Scientist: The target is a C2 NT-type domain-containing protein from Dimargaritaceae.

Target sequence: MQSLYHWFVSKQRLVTFDVRVTLHEIVNVPLVSGRFYVKWRIKCPNSPSGYTMKTPIAEHRVTWEEVLSKKVEMVIGKDGVLSPCELQLWVRQEMNQEKPRNLGVLNINLAEYAREGLTTHRYLLQESKSNSTIKITLRMKQTDGDDKYKTPPLTKQQLTSAMPDISRRTKPARLKTRKLMCQVHILK

Starting minibinder sequence: NPPPTEAEEQDNMWFDIFLKLFFEFKDGASPKMLRALLKAIREIVRKYPDDEEVRQKYREFRRRQ

This is the structural model for those sequences.
């Protein structure tokens, strides 16, 4: 299947990245006990996947500090914009002799990070009954291919504290129009 | 419902890729290339006759052709 793919996608549209992801921790977990892990998958040709260690919760926090490092092939779209490549995450609670319980999911489009260097953000977990967040560091280093592509904009709705420190500047505390600037650091 | 196997996840990924390639290249690729792509798409459909998601995607693909 990969050879058929390369028959259609010219070499000029292919770019290769060394992708390094650090899965730091989740916080605001509304549970006092249990063992938790992250299943991850990168939706690319030969789609790699893995798991973190299953780790006990303490003080509503689960800390892994685990690094995945993968070579990822991505495609420059016809419009010159790097095509989507999802990093999928499932945050799961291990269950005795039962299917794992999903606490939340997160999909990150790696194309948004292709020119961002080393980034560290907290992300709001989706499909979750809580306001749990996951802290992730991403680095994408291009190792091959054309470097004249554009990137899609960051999906800021996923981020809880990604805005530059400008959002910490003092402004009148009650102005609703400043809510947009404050949203990026309020979910804890 | 049991989670998909690794083989099923890989096939689902290739299915989505090949569907997108068909529409991207249908006006530019040779008939031989498009027939090879259609063959690969149909092989995945035949492998998963009871998969509702695959059937729905293939139905939509045929409608757009």
């Amino acid at each position: 299947m990969q050879s058929l793919y390369h028959w259609f996608v010219s070499k000029q549209r292919l770019v290769t990245f060394d992708v390094r992801v650090t899965l730091h921790e989740i916080v605001n977990v509304p549970l006092v006990s249990g063992r938790f892990y992250v299943k991850w998958r990168i939706k690319c040709p030969n789609s790699p996947s893995g798991y973190t260690m299953k780790t006990p919760i303490a003080e509503h926090r689960v800390t892994w500090e685990e690094v995945l490092s993968k070579k990822v092939e991505m495609v420059i779209g016809k419009d010159g914009v790097l095509s989507p490549c999802e990093l999928q995450l499932w945050v799961r609670q291990e269950m005795n002799q039962e299917k794992p319980r999903n606490l939340g999911v997160l999909n990150i489009n790696l194309a948004e990070y292709a020119r961002e260097g080393l980034t560290t953000h907290r992300y709001l977990l989706q499909e979750s009954k809580s306001n749990s967040t996951i802290k992730i560091t991403l680095r994408m280093k291009q190792t091959d291919g054309d470097d004249k592509y554009k990137t899609p904009p960051l999906t800021k709705q996923q981020l809880t504290s990604a805005m530059p420190d400008i959002s910490r500047r003092t402004k009148p505390a009650r102005l609703k129009t400043r809510k947009l600037m404050c949203q990026v650091h309020i979910l804890k | 419902n049991p989670p998909p196997t690794e083989a099923e996840e890989q096939d689902n990924m290739w299915f989505d890729i090949f569907l997108k390639l068909f529409f991207e290249f249908k006006d530019g690729a040779s008939p031989k290339m498009l027939r090879a792509l259609l063959k690969a798409i149909r092989e995945i459909v035949r492998k998963y006759p009871d998969d509702e998601e695959v059937r729905q995607k293939y139905r939509e693909f045929r409608r757009r052709q």

All structures and outcomes here come from computer prediction, not measurement, and real binding may differ.

Were the binder to carry Trp14 to Phe in helix 1 and Ala36 to Val in helix 2, how would it fare against the starting sequence?

Colleague: Likely far worse. Trp14 rests against the target's Met1, Gln2, Tyr5 and Pro45, while Ala36 only grazes its Leu4 and Trp7. The mutant has no reliable docked position, so neither change can be singled out. The start remains the parent sequence.

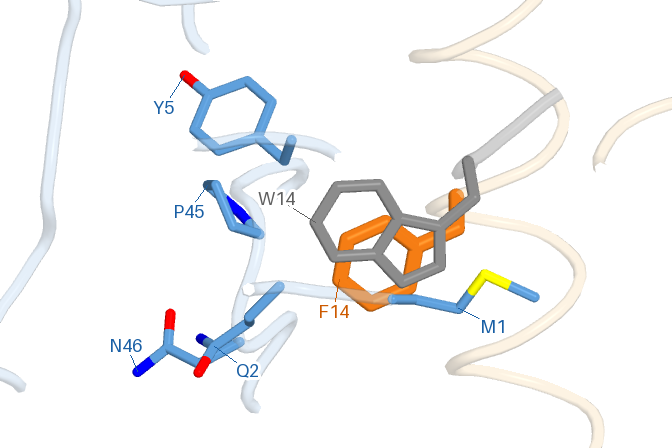
Trp14 to Phe near the target's Met1, Gln2, Tyr5 and Pro45, with the old side chain gray, the new one orange and target residues blue. Each close-up shows one of several predicted models, with close polar atoms joined by dashes; some don't hold up in repeat predictions, and the text doesn't count them.

Scientist: Which direction does binding move with Lys20 to Phe in helix 1 and Gly28 to Asp in the following loop?

Colleague: Upward, by prediction. Lys20 has no lasting contact, whereas Phe20 lies against the target's Val75 and Ser83, and the binder's Asp16 now reaches target Lys43. Position 28 stays off the interface. Covering the hydrophobic valine with a ring plausibly helps, though the mutations are not separated. Both enter the parent sequence.

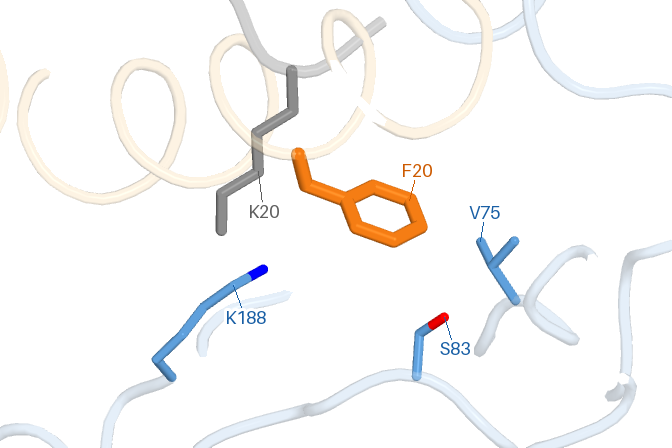
Lys20 to Phe, with the target's Val75, Ser83 and Lys188.

Scientist: What would you expect Ala29 to Leu, in that loop, to do to binding strength?

Colleague: Probably weaken it. Either residue touches the target's Phe8, but with leucine the binder's Phe25 trades Phe8 for target Val75, and its Phe18 leaves target Leu4. The larger side chain seems to displace its neighbors, so alanine stays.

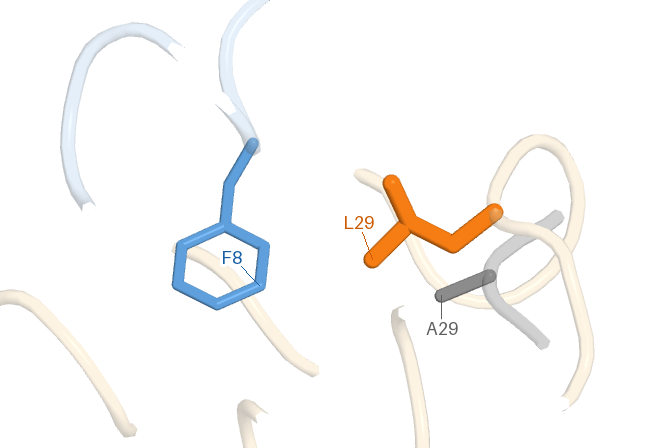
Ala29 to Leu beside the target's Phe8.

Scientist: Does Glu24 to Gln, in helix 1, disrupt association with the target?

Colleague: Yes, it is predicted to. Glu24 forms a salt bridge with the target's Arg13 and nestles against its Gly77 and Lys78. Glutamine retains only a hydrogen bond to the Lys78 backbone. The shapes are similar, so the missing negative charge is the likely cause. Glutamate stays.

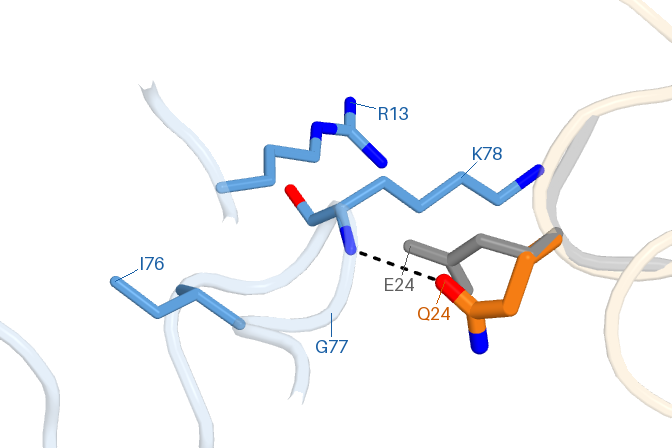
Glu24 to Gln, with the target's Arg13, Gly77 and Lys78.

Scientist: Do Met13 to Asp and Ile17 to Trp, both in helix 1, reduce the binder's hold?

Colleague: Yes, the predicted hold drops sharply. Met13 lies along the target's Lys43, Cys44, Pro45 and Ser47, and Ile17 meets its Tyr5 and Pro45. No convincing complex forms afterward. Burying a charge or crowding in a large ring could each be responsible, and neither is kept.

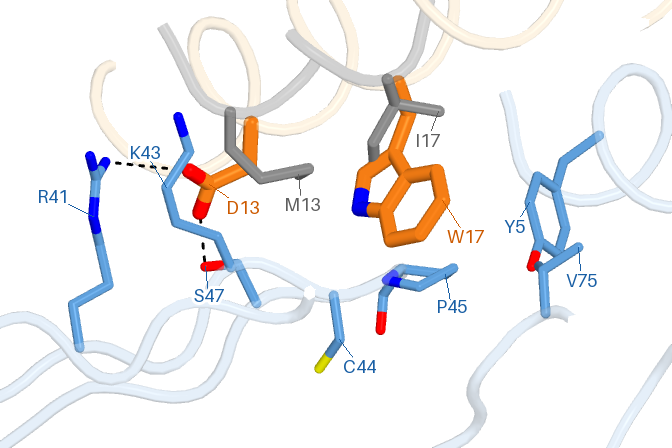
Met13 to Asp and Ile17 to Trp, with the target's Tyr5, Lys43, Cys44, Pro45 and Ser47.

Scientist: Would you expect Glu9 to Gln, early in helix 1, to loosen the hold?

Colleague: Yes, I would expect it to loosen greatly. Glu9 makes salt bridges with Lys39 and Arg41 on a target strand, while neutral glutamine merely brushes the target's Lys39 and Ser49. The binder's distant Glu24 also loses some packing. This charge pairing appears to anchor the helix, and Glu9 stays.

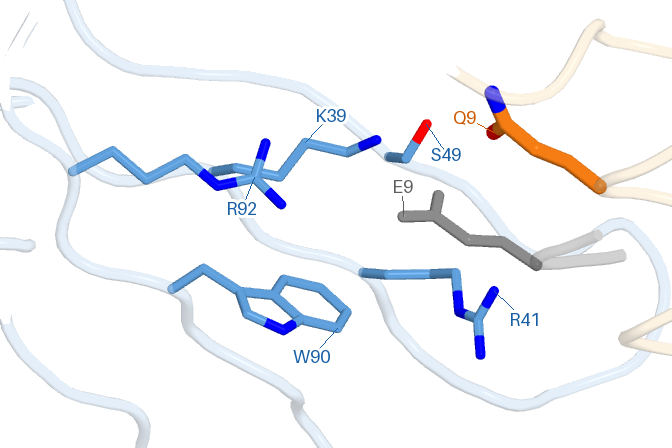
Glu9 to Gln, with the target's Lys39, Arg41 and Ser49.

Scientist: How would a design with Trp14 to Tyr, Glu24 to Asp and, in helix 2, Ile44 to Phe compare with the parent sequence?

Colleague: Likely far worse. Trp14 and Glu24 both have extensive contacts, while Ile44 hardly reaches the target's Met1, and the mutant finds no dependable placement. The shorter aspartate might struggle to reach target Arg13, but the cause is unresolved. All three are dropped.

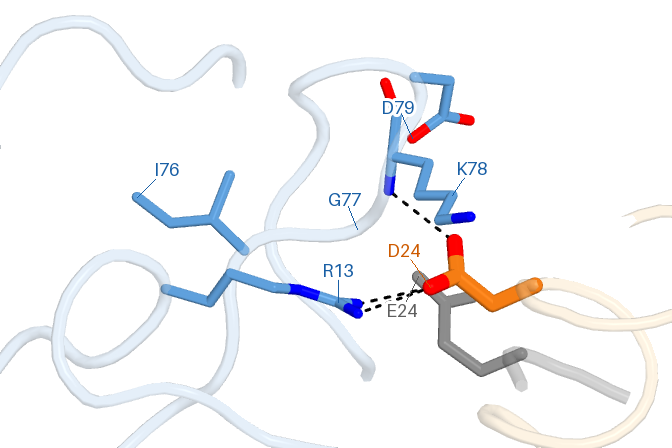
Glu24 to Asp, with the target's Arg13, Gly77 and Lys78.

Scientist: Which way does binding go with Trp14 to Lys and Phe22 to Tyr in helix 1, plus Met33 to Gln in helix 2?

Colleague: Upward, in the prediction. Gln33 preserves methionine's packing on the target's Trp7 and Phe8 and adds a hydrogen bond to the Trp7 backbone. Lys14 touches only target Met1, so tryptophan's broad contact is dispensable here. Position 22 makes no regular contact either way. The new hydrogen bond may contribute, but the credit belongs to the set, and all three join the parent sequence.

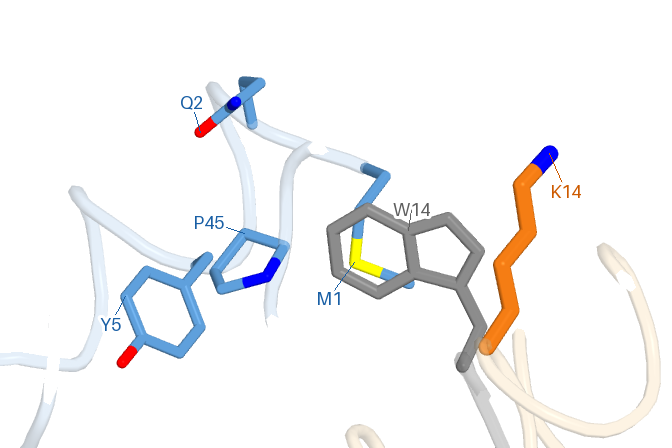
Trp14 to Lys, with the target's Met1, Gln2, Tyr5 and Pro45.

Scientist: What should Gln33 to Asp and Ala36 to Phe, both in helix 2, do to binding strength?

Colleague: Probably weaken it greatly. Asp33 still meets the target's Phe8 but loses both the packing and the hydrogen bond with its Trp7. Phe36 also gives up alanine's contact with Trp7, just skimming target Leu4 and Phe8. A short acid and a bulky ring may both fit this hydrophobic helix poorly. Neither is kept.

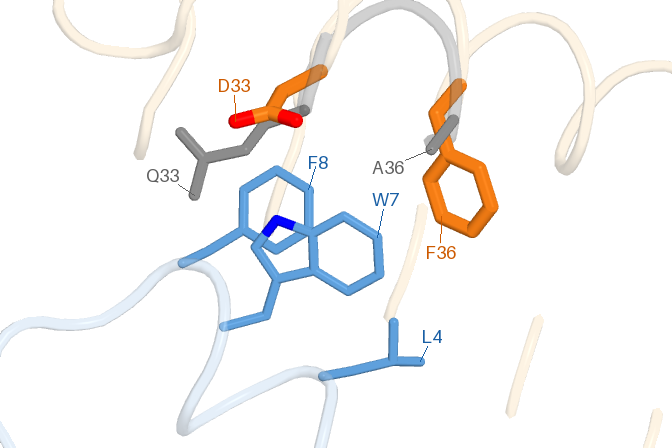
Gln33 to Asp and Ala36 to Phe, with the target's Leu4, Trp7 and Phe8.

Scientist: Does Met13 to Val, in helix 1, disrupt association?

Colleague: No, predicted association is strongly promoted. Valine touches the target's Lys43 and Ser47, as methionine does, and the gains appear nearby. The binder's Glu6 forms a salt bridge with target Arg41 and a hydrogen bond with target Ser49, and its Gln10 bonds to the target's Ser47 backbone. A compact, nonpolar side chain may let the helix settle closer. Val13 enters the parent sequence.

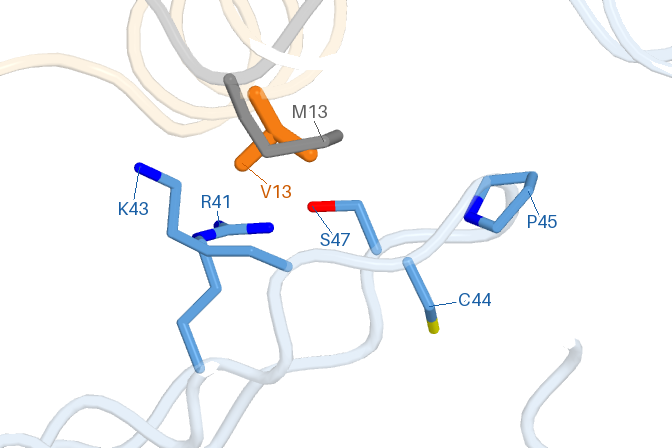
Met13 to Val, with the target's Arg41, Lys43 and Ser47.

Scientist: Is the hold reduced by Leu21 to Glu in helix 1, Leu37 to Ala in helix 2 and Glu53 to Ile in helix 3?

Colleague: Yes, the computed hold is much reduced. Both leucines press on the target's Phe8, and Leu21 also on its Tyr5, while Glu53 lies off the interface. The design no longer docks convincingly. Stripping hydrophobic cover from those rings is a reasonable explanation, though no mutation is isolated. None is kept.

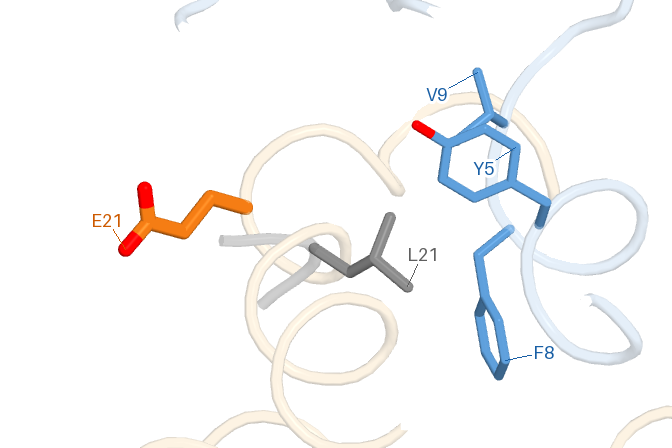
Leu21 to Glu, with the target's Tyr5, Phe8 and Val9.

Scientist: Would Phe20 to Leu, Gln33 to Leu and Leu37 to Phe loosen the hold?

Colleague: Yes, markedly, by prediction. Leu20 loses the target's Val75 and scarcely reaches its Ser83. Leu33 still lies on target Trp7 and Phe8 but has no side-chain group for the hydrogen bond. Phe37 adds target Leu4 to its Phe8 contact, evidently without compensating. Any of these changes could contribute, and the parent sequence stands.

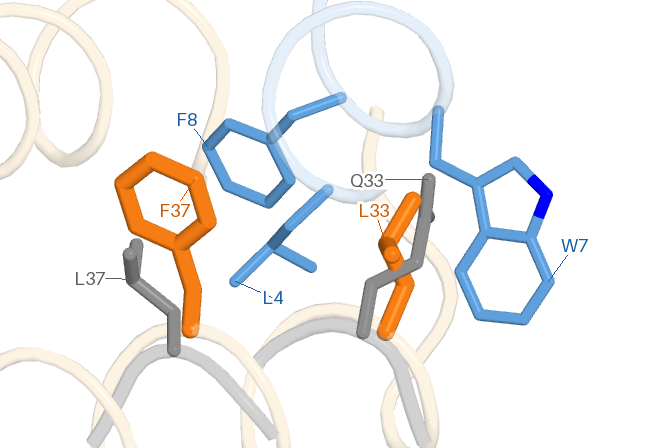
Gln33 to Leu and Leu37 to Phe, with the target's Leu4, Trp7 and Phe8.

Scientist: Were the binder to carry Glu9 to Tyr, how would it fare?

Colleague: Likely worse than the parent sequence. Tyrosine leans on the target's Arg41, but the salt bridges to Lys39 and Arg41 are gone. As with glutamine, a neutral residue seems a poor match for this positive patch. Glutamate stays.

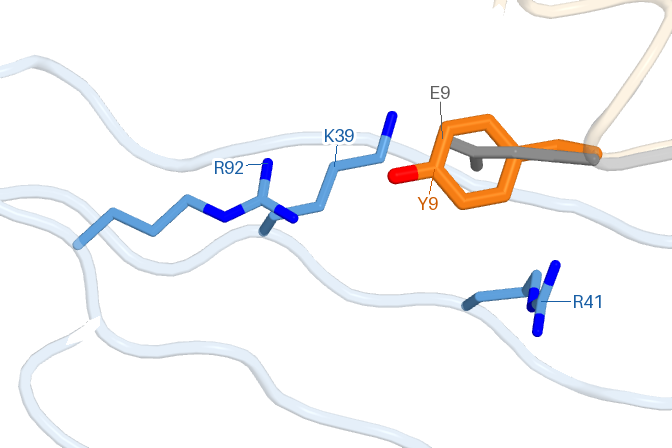
Glu9 to Tyr, with the target's Lys39, Arg41 and Arg92.

Scientist: Which direction does binding move with Lys32 to Glu, in helix 2?

Colleague: It stays about flat in the prediction. Both residues lie against the target's Trp7, presumably through their carbon chains, so the charge at the tip seems to matter little. Lysine is retained.

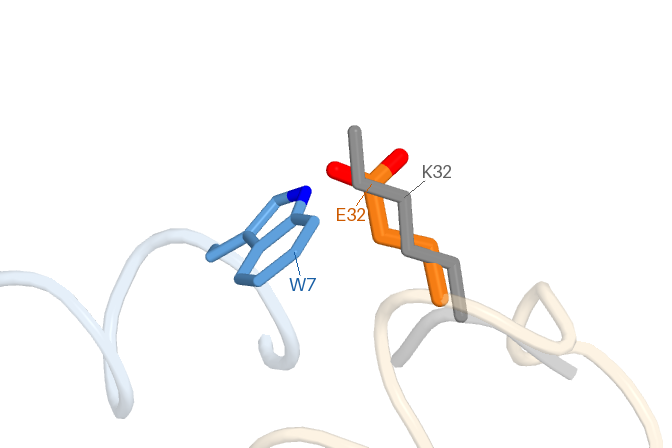
Lys32 to Glu beside the target's Trp7.

Scientist: What would you expect from Glu9 to Asp with Phe23 to Tyr, both in helix 1?

Colleague: Probably weaker binding. Asp9 keeps the salt bridges to the target's Lys39 and Arg41, but the binder's Glu6 loses its own to Arg41, which gains a hydrogen bond from binder Asn12. Either ring at position 23 only grazes target Lys78. The shorter acid may shift the charge network, though the tyrosine cannot be excluded. Neither is kept.

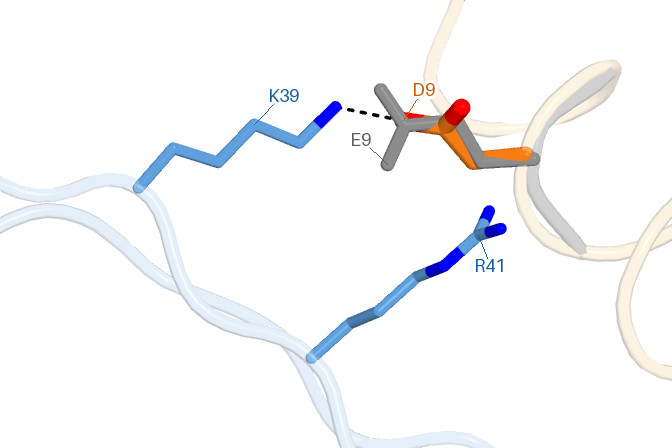
Glu9 to Asp, with the target's Lys39 and Arg41.

Scientist: Do Asp16 to Ile in helix 1, Lys32 to Glu and, in helix 3, Lys57 to Val disrupt association?

Colleague: No, predicted association is essentially unaffected. Ile16 gives up the salt bridge to the target's Lys43, while Val57 removes a positive charge near that lysine. Both pick up packing in the target's C-terminal stretch, around Leu180, and Glu32 still meets target Trp7. Gains and losses may cancel, and the parent sequence is unchanged.

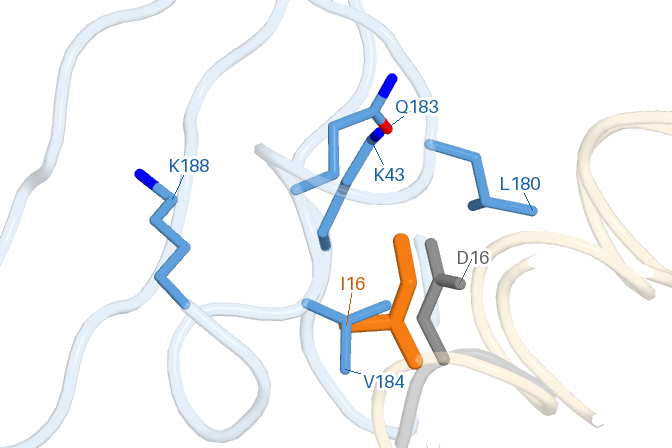
Asp16 to Ile, with the target's Lys43, Leu180 and Gln183.

Scientist: Does Asp27 to Glu, in the loop after helix 1, reduce the hold?

Colleague: No, the modelled hold is about the same. Either acid makes only glancing contact with the target's Lys78, so the extra length appears to offer nothing. Aspartate stays.

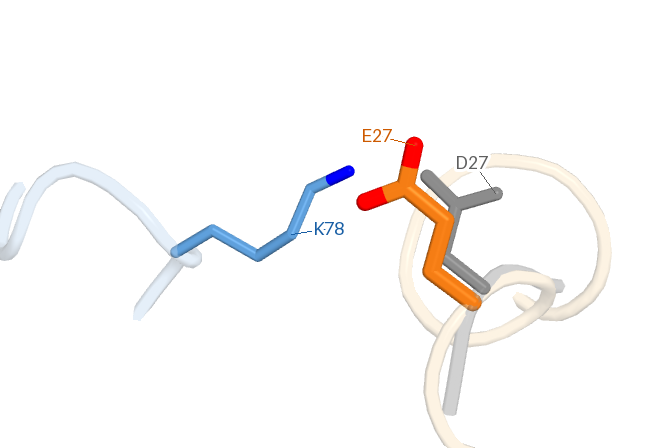
Asp27 to Glu near the target's Lys78.

Scientist: Would you expect Gln10 to Arg and Phe25 to Tyr, both in helix 1, to loosen the hold?

Colleague: No, I would expect little change. Arg10 loses the hydrogen bond to the target's Ser47 backbone and brings a like charge near its Arg41. Tyr25 keeps the target's Phe8, Val9 and Arg13 but leaves its Val75. The contacts do not explain why these losses are tolerated. Neither mutation is carried forward.

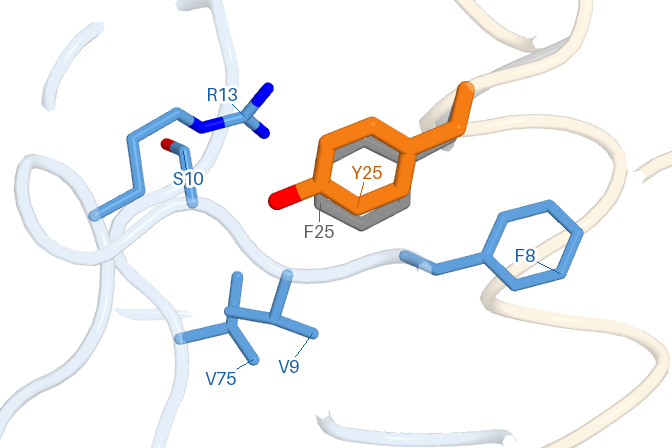
Phe25 to Tyr, with the target's Phe8, Val9, Arg13 and Val75.

Scientist: Which design is best overall?

Colleague: The one combining Met13 to Val, Trp14 to Lys, Lys20 to Phe, Phe22 to Tyr, Gly28 to Asp and Met33 to Gln. It is predicted to bind far better than the start, with a confidently modelled interface.

Final sequence: NPPPTEAEEQDNVKFDIFLFLYFEFKDDASPKQLRALLKAIREIVRKYPDDEEVRQKYREFRRRQ

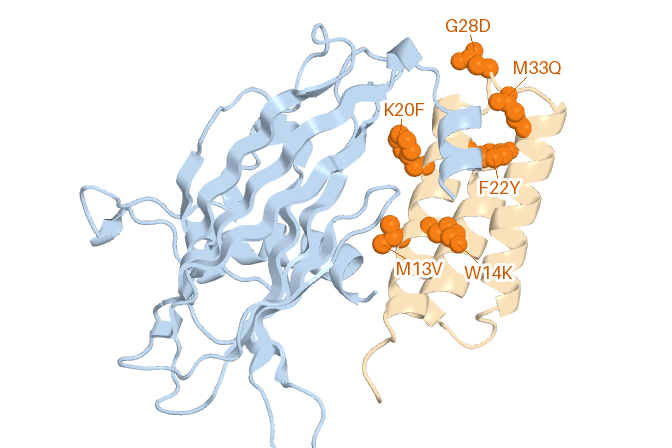
The whole final complex, with the target pale blue, the binder pale orange and side chains that differ from the start as orange spheres.

Scientist: What does this target want from a binder?

Colleague: The predictions favor acids at both ends of helix 1: Glu9, supported by Glu6, for the target's Lys39 and Arg41, and Glu24 for its Arg13. Between them, they favor compact, nonpolar Val13 against target Lys43 and Ser47.

The target's N-terminal helix, especially Tyr5 and Phe8, appears to want hydrophobic cover, supplied by the binder's Ile17, Phe18, Leu21, Phe25 and Leu37, with a small Ala29 alongside. Phe20 over target Val75 and Gln33 bonding to the target's Trp7 backbone are also favored, though each arrives with other mutations. Binder positions 27 and 32 tolerate the swaps tried.

The predictions argue against neutralizing Glu9 or Glu24 and against enlarging Ala29. Less certainly, since the mutations come in groups, they discourage shortening those glutamates, placing acids at binder positions 13, 21 or 33, and adding bulk at 17 or 36.